# Mutating a nanobody against a gephyrin-like β-strand site

The target is a gephyrin-like protein from Euteleostomi, possibly a single domain of it. Gephyrin is best known as a scaffold that anchors receptors at inhibitory synapses. The binder is a nanobody, a single antibody domain that contacts its target mainly through three loops, CDR1 to CDR3.

Target sequence: MQGILDPRPTIIKARLSCDVKLDPRPEYHRCILTWHHQEPLPWAQSTGTQMSSRLMSMRSANGLLMLPPKTEQYVELHKGEVVDVMVIGRL

Starting nanobody sequence: QVQLVETGGGLVQAGGSLRLSCATSGFIGDLNPGGWYRQAPGKERELVASILIPDYTYYADSVKGRFTISRDNAKNTISLEMNSLKPDDTAVYYCNIKDLLTDDPPNWGQGTQVTVSS

The two are predicted to dock like this:
Amino acid sequence: MQGILDPRPTIIKARLSCDVKLDPRPEYHRCILTWHHQEPLPWAQSTGTQMSSRLMSMRSANGLLMLPPKTEQYVELHKGEVVDVMVIGRL
Amino acid sequence: QVQLVETGGGLVQAGGSLRLSCATSGFIGDLNPGGWYRQAPGKERELVASILIPDYTYYADSVKGRFTISRDNAKNTISLEMNSLKPDDTAVYYCNIKDLLTDDPPNWGQGTQVTVSS
């Protein structure tokens, strides 16, 4: 075991709390993961958008929302869709 | 402050290969996606490739299948392997590291010139 540095990050599945428009490039948004009673997947609420969440993102993001680039077929993701989130803090 | 040094540029014939390397003076972790950018004379700097972790990479359409970005956190380096080079790839190439925990603007190095002759 390599001691204190785990070489691989933990990536889990989570549901989007809000619709998200996709950028032509991949984007990574700070988020808060919240598990609800009796639900198998957590919800990810973005805290890192420039429009509304700077103060919230400074409080305690515990995840990094990993958004794919937009395609001709998919220009946005909708609330409830399952996405990848990297765990960056204590759950 | 993190310092960035790009190396590996040069003159190469069309169809050739180059490997660019970006050495950083600071720690690179999973919250610091790396990217390679290029700027041709008279044009705006454009993102060529980026990497958060090995399984999460991005490539501009113009370089897909020809360029490969990689990261070695133990060596604090980000590399760009460029194959099947074309004259249109001629530019100064810059690496950059973004800090996803802050909104600070990117810090640019001097870049490395890549020139592809026909």

Both chains are numbered sequentially from their first residue, so the nanobody numbers do not follow an antibody scheme. Every structure and every binding effect described here was computed; none was measured.

The site combined a greasy strand surface with charged and proline-rich edges. Target residues Ile11, Tyr28, Leu64, Met66 and Met86 supplied most of the nonpolar surface, with Arg30 and Asp84 among them. Pro7, Arg8 and Pro9 lay in one loop stretch, and Pro24, Arg25 and Pro26 in another.

In the starting model, binder Leu31 and Pro33 (CDR1), Leu52, Ile53, Tyr56 and Tyr58 (CDR2) and Leu100 (CDR3) covered much of this surface. Binder Asp103 formed a salt bridge with target Arg30, and framework Leu47 rested against target Arg25.

## 1. D30L/S50I

This mutant, changing CDR1 and CDR2, was predicted to be neutral, and the starting design remained the running best. Asp30 had only grazed target Pro9 and Met86, while Ser50 had brushed Pro26. Leu30 made a fuller contact with Pro9, and Ile50 did so with Pro26, but binder Leu52 lost its contact with Leu64. That loss may have offset the added nonpolar contact.

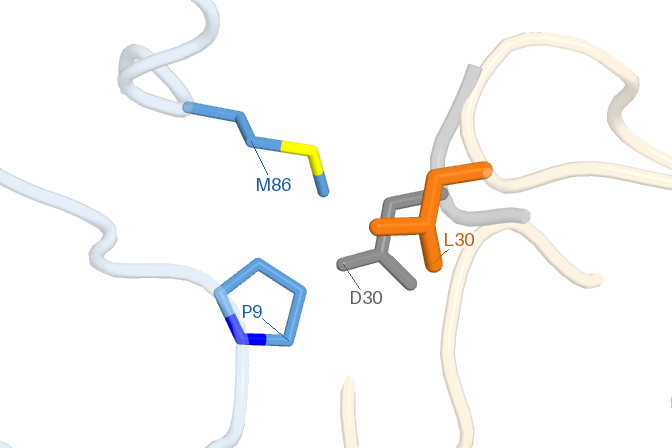
Close-up of D30L, with the old side chain gray, the new one orange, and target Pro9 and Met86 blue. Here and below, any dashes link polar atoms that lie close in one sampled model; the description keeps to bonds found in a majority of the models.

## 2. L52Q/L100Q

The calculation disfavored this double mutant, so the running best was unchanged. Leu52 in CDR2 had touched target Tyr28, Leu64 and Met86; Leu100 in CDR3 had touched Tyr28 and Leu64, with its backbone hydrogen-bonded to Arg30. Neither glutamine was placed confidently. Polar side chains probably suited this greasy surface poorly, though the pair could not apportion the blame.

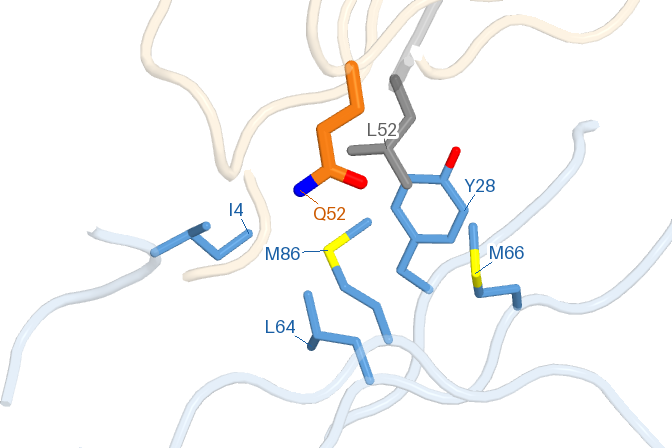
Close-up of L52Q, with target Ile4, Tyr28, Leu64, Met66 and Met86 drawn.

## 3. L52Q

Predicted binding was weaker with this single mutation too, and the running best stood. Leu52 had lain against Tyr28, Leu64 and Met86 of the target, whereas the model gave Gln52 no reliable position. With Leu100 intact, the result showed that L52Q was unfavorable by itself, plausibly because it put a polar amide where a nonpolar side chain had been.

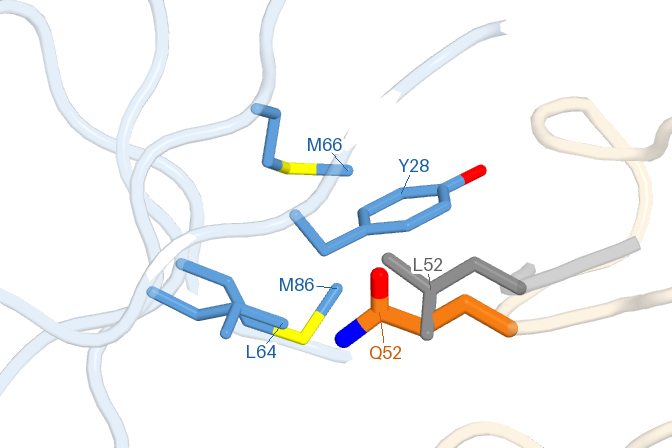
Close-up of L52Q, with target Tyr28, Leu64, Met66 and Met86 drawn.

## 4. D30A/Y56N

This mutant scored level with the running best, which was kept. Ala30 still grazed target Met86. In CDR2, Tyr56 had contacted Ile11, Met66 and Asp84, including a hydrogen bond to Asp84; Asn56 instead hydrogen-bonded to target Tyr28. The nanobody also shifted, and Leu52 lost Leu64. The contacts alone did not explain why so much rearrangement cost so little.

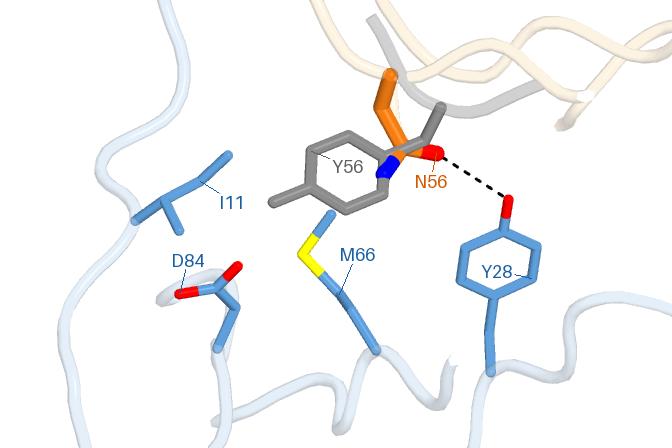
Close-up of Y56N, with target Ile11, Tyr28, Met66 and Asp84 drawn.

## 5. L31G/I53T

No clear change was predicted, and the running best stayed in place. Leu31 in CDR1 had touched target Leu64 and Ile88, but Gly31 only grazed Met86. Ile53 in CDR2 had covered Pro9 and Met86, while Thr53 held no lasting contact. The pose moved and Leu52 again lost Leu64. The listed contacts did not reveal what compensated for these losses.

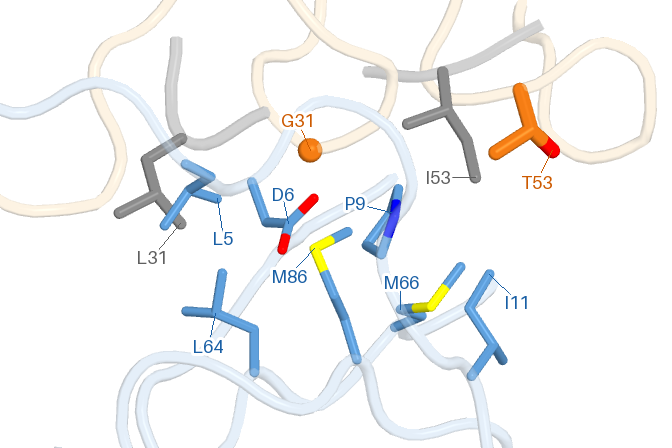
Close-up of L31G and I53T, with target Leu5, Asp6, Pro9, Ile11, Leu64, Met66 and Met86 drawn.

## 6. D30M/L100W

The calculation rated this mutant about equal to the running best, which was retained. Met30 made only a slight contact with target Pro9. Trp100 kept the backbone hydrogen bond to Arg30 and the contact with Leu64, but exchanged Tyr28 for Ile88 as the pose shifted. One large nonpolar side chain replacing another may explain the small net effect.

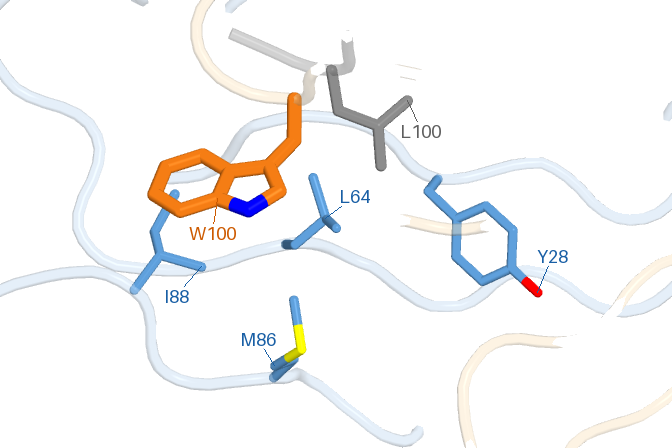
Close-up of L100W, with target Tyr28, Leu64, Met86 and Ile88 drawn.

## 7. Y56F/T102Q

This mutant was also predicted to be neutral, leaving the running best as it was. Tyr56 had contacted target Ile11, Met66 and Asp84, with a hydrogen bond to Asp84; phenylalanine keeps the ring but lacks the hydroxyl. Thr102 in CDR3 had merely grazed Arg30. Neither replacement was placed confidently, so the contacts could not show how the balance was maintained.

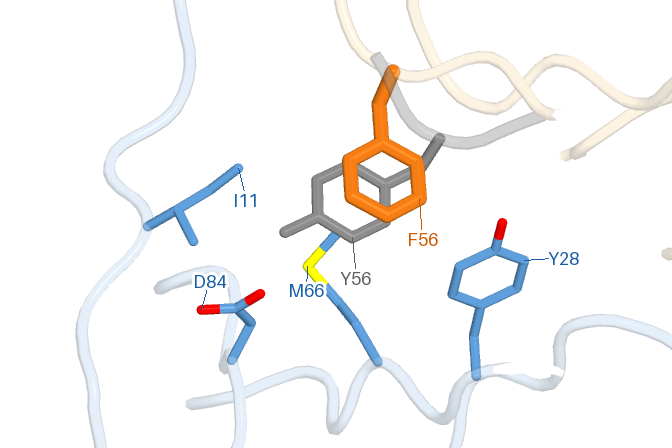
Close-up of Y56F, with target Ile11, Tyr28, Met66 and Asp84 drawn.

## 8. P33W/L100K

The modelled interaction became weaker, and the running best was not replaced. Pro33 in CDR1 had contacted target Tyr28, and Leu100 had contacted Tyr28 and Leu64. The model settled on no dependable position for Trp33 or Lys100. Placing a positive charge near nonpolar Leu64 was probably unfavorable, but the bulky tryptophan might also have contributed.

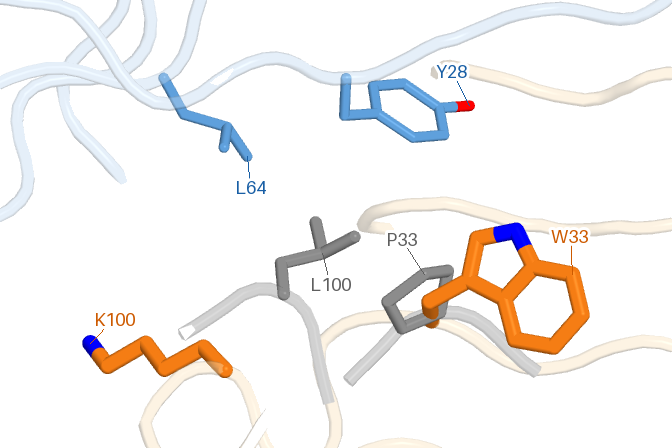
Close-up of P33W and L100K laid onto the earlier design's pose, with target Tyr28 and Leu64 drawn.

## 9. Y56L/L100G

This pair scored below the running best, which was therefore kept. Tyr56 had joined contacts with Ile11 and Met66 to a hydrogen bond with Asp84, while Leu100 had covered Tyr28 and Leu64. Neither new residue had a confident placement. Glycine's lack of a side chain probably removed useful nonpolar contact, but the effect of Y56L could not be separated from it.

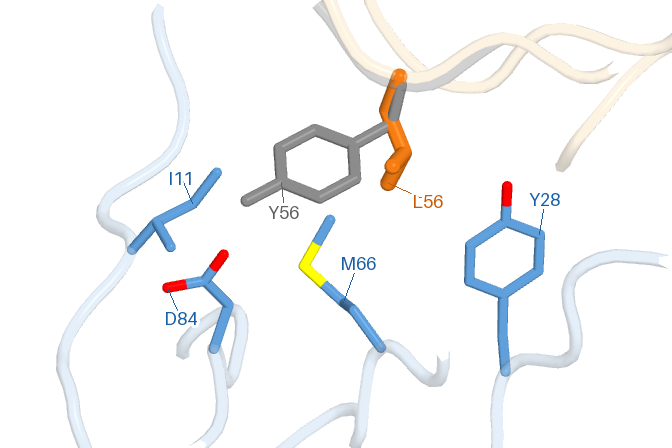
Close-up of Y56L laid onto the earlier design's pose, with target Ile11, Tyr28, Met66 and Asp84 drawn.

## 10. P33L

The calculation strongly favored this single mutation, and P33L became the running best. Both Pro33 and Leu33 contacted target Tyr28, while nearby Leu52 lost its contacts with Leu64 and Met86. Leucine's larger, more flexible nonpolar side chain may have suited Tyr28 better, but the contacts did not account for so large a gain.

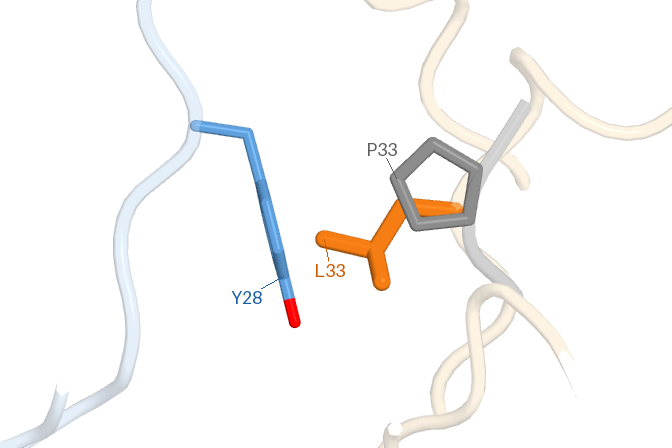
Close-up of P33L, with target Tyr28 drawn.

## 11. Y58L/T102S

Predicted binding was far weaker than for the P33L design, which remained the running best. Tyr58 in CDR2 had contacted target Arg25 and Pro26, and Thr102 had grazed Arg30. Neither Leu58 nor Ser102 was placed confidently. Loss of the aromatic ring beside Arg25 and Pro26 may have been costly, although the two mutations were not separated.

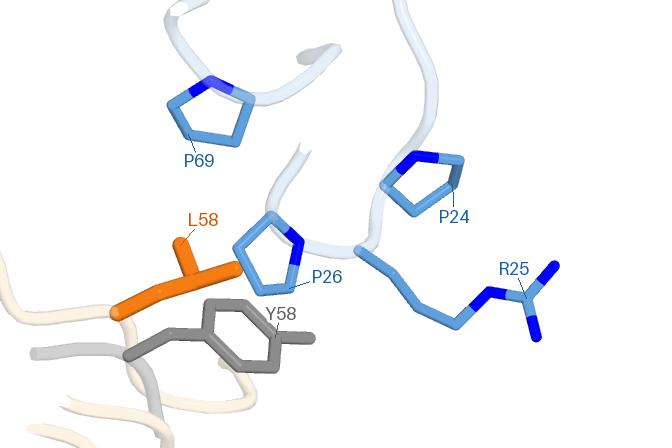
Close-up of Y58L, with target Pro24, Arg25, Pro26 and Pro69 drawn.

## 12. D30W/L31G

This CDR1 mutant was predicted to be beneficial and was carried forward with P33L. Asp30 had only grazed Pro7, Pro9 and Met86. Trp30 contacted Asp6, Arg8 and Pro9, and hydrogen-bonded to Asp6 and to the backbone of Pro7. Gly31 gave up Leu31's contact with Ile88, which binder Leu101 picked up. The broad aromatic side chain probably helped, but the pair left the role of L31G unresolved.

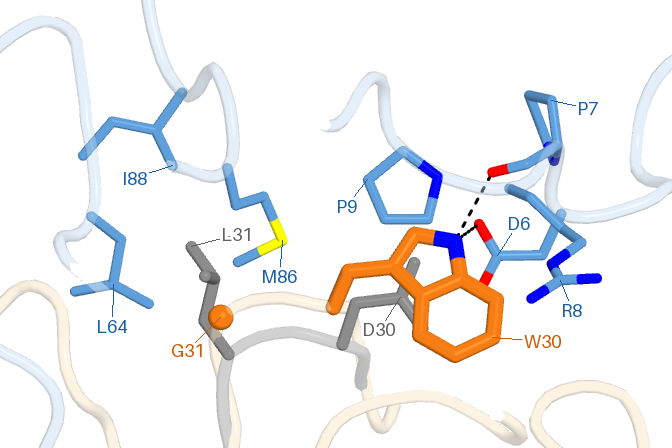
Close-up of D30W and L31G, with target Asp6, Pro7, Arg8, Pro9, Leu64, Met86 and Ile88 drawn.

## 13. L33F/L52I

The calculation disfavored this mutant, and the running best did not change. Phe33 still contacted target Tyr28, as Leu33 had, and Ile52 retained Leu52's contacts with Tyr28 and Met86. With every listed contact preserved, the contacts offered no explanation for the weaker prediction, nor did they identify which mutation was responsible.

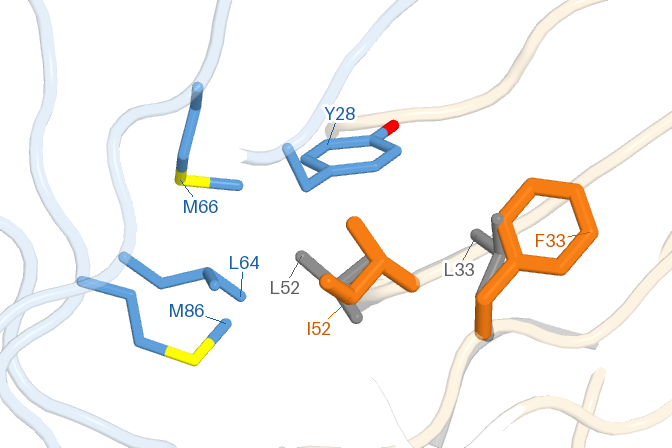
Close-up of L33F and L52I, with target Tyr28, Leu64, Met66 and Met86 drawn.

## 14. Y58H

This single mutation was predicted to be neutral, so the running best was left alone. Tyr58 had contacted Arg25, Pro26 and Pro69 on the target, and His58 contacted the same three residues. Histidine is smaller but still aromatic, which may be why the exchange was tolerated.

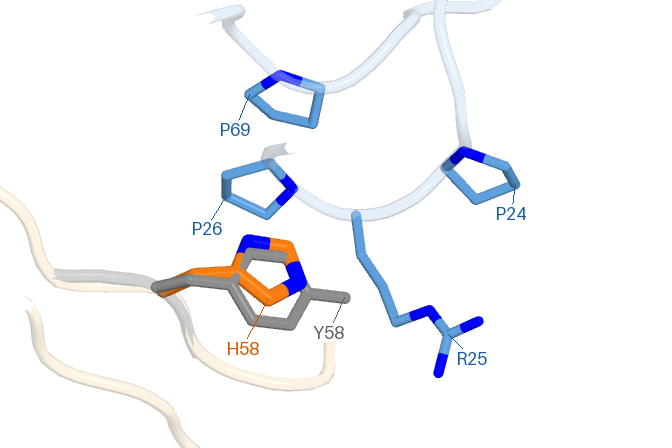
Close-up of Y58H, with target Pro24, Arg25, Pro26 and Pro69 drawn.

## 15. L100M/T102L

The modelled interaction was much weaker, and the running best held. Met100 preserved Leu100's contacts with target Tyr28 and Leu64. Thr102 had grazed Arg30, whereas Leu102 made no steady contact. Losing so faint a contact did not readily explain so large a penalty, and the mutations were not tested apart.

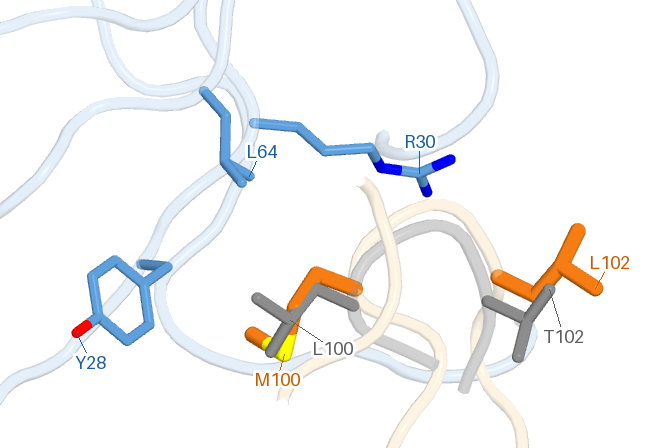
Close-up of L100M and T102L, with target Tyr28, Arg30 and Leu64 drawn.

## 16. L52I/I53A

This CDR2 mutant scored above the running best and replaced it, joining P33L and D30W/L31G. Ile52 kept Tyr28 but lost Met86; Ala53 kept Pro9 but lost Ile11. Around them, Trp30 gained Met86 and Tyr56 gained Ile11, while Trp30's hydrogen bond to Pro7 and Tyr58's contact with Pro69 disappeared. The smaller Ala53 may have let its neighbors take over some nonpolar surface, though the pair did not isolate its effect.

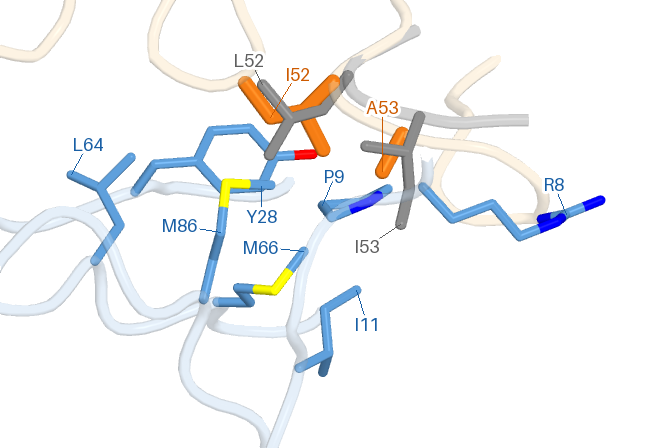
Close-up of L52I and I53A, with target Arg8, Pro9, Ile11, Tyr28, Leu64, Met66 and Met86 drawn.

## 17. D55P/L101M

This mutant was predicted to perform about as well as the running best, which was kept. Residue 55 in CDR2 had no steady target contact before or after mutation. In CDR3, Met101 preserved the backbone hydrogen bond to Arg30 and the contacts with Leu64 and Ile88, while adding Ala61. Similar nonpolar character at position 101 may explain the small effect.

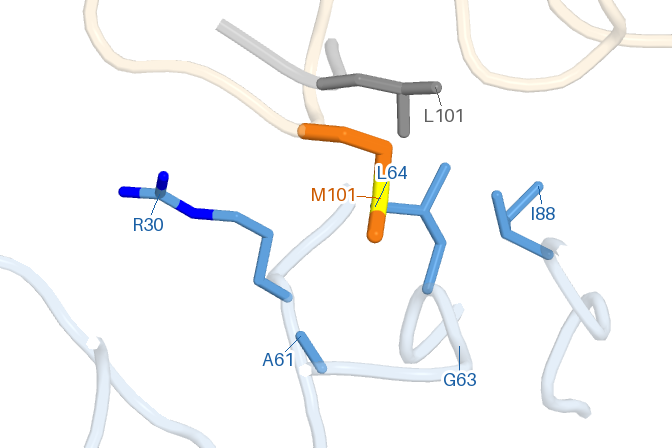
Close-up of L101M, with target Arg30, Ala61, Gly63, Leu64 and Ile88 drawn.

## The best design and what this target wants

The overall best design carried D30W/L31G/P33L/L52I/I53A and was predicted to bind far better than the starting nanobody, with moderate confidence in its modelled interface.

Final nanobody sequence: QVQLVETGGGLVQAGGSLRLSCATSGFIGWGNLGGWYRQAPGKERELVASIIAPDYTYYADSVKGRFTISRDNAKNTISLEMNSLKPDDTAVYYCNIKDLLTDDPPNWGQGTQVTVSS

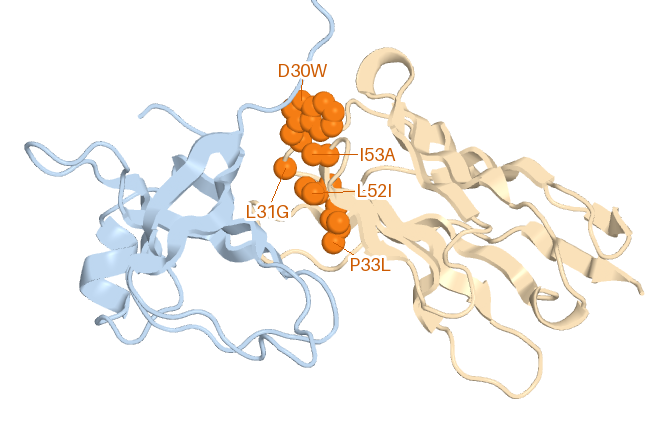
The whole final complex, with the target pale blue, the binder pale orange, and the side chains that differ from the start shown as orange spheres.

The predictions favor a nonpolar core facing target Tyr28 and Leu64. Position 33 favored leucine over proline; tryptophan and phenylalanine appeared only in weaker pairs, so their own effects remain uncertain. Position 52 should stay nonpolar: glutamine was unfavorable alone, while isoleucine occurred in both a better and a worse pair. Leucine is the safer choice at position 100, where tryptophan was tolerated in a pair. Glutamine, lysine, glycine and methionine there all came in weaker pairs, none of which isolated its effect.

At the Pro7 to Pro9 edge, the predictions favor tryptophan at position 30 with glycine at 31, and a small alanine at 53 alongside Ile52. These are lessons about combinations, not proven single effects. Near Arg25 and Pro26, an aromatic residue at position 58 is favored, since histidine matched tyrosine; leucine is a risk, though it was tested only with T102S.

Tyr56 spans Ile11, Met66 and Asp84 in the final model, yet paired mutants with asparagine or phenylalanine were neutral, so its hydrogen bond does not appear indispensable. Leu101 covers Leu64 and Ile88, and methionine was tolerated there within a pair. Asp103 offers a charge match for Arg30, and Leu47 contacts Arg25; both are sensible to keep, although neither was tested by mutation.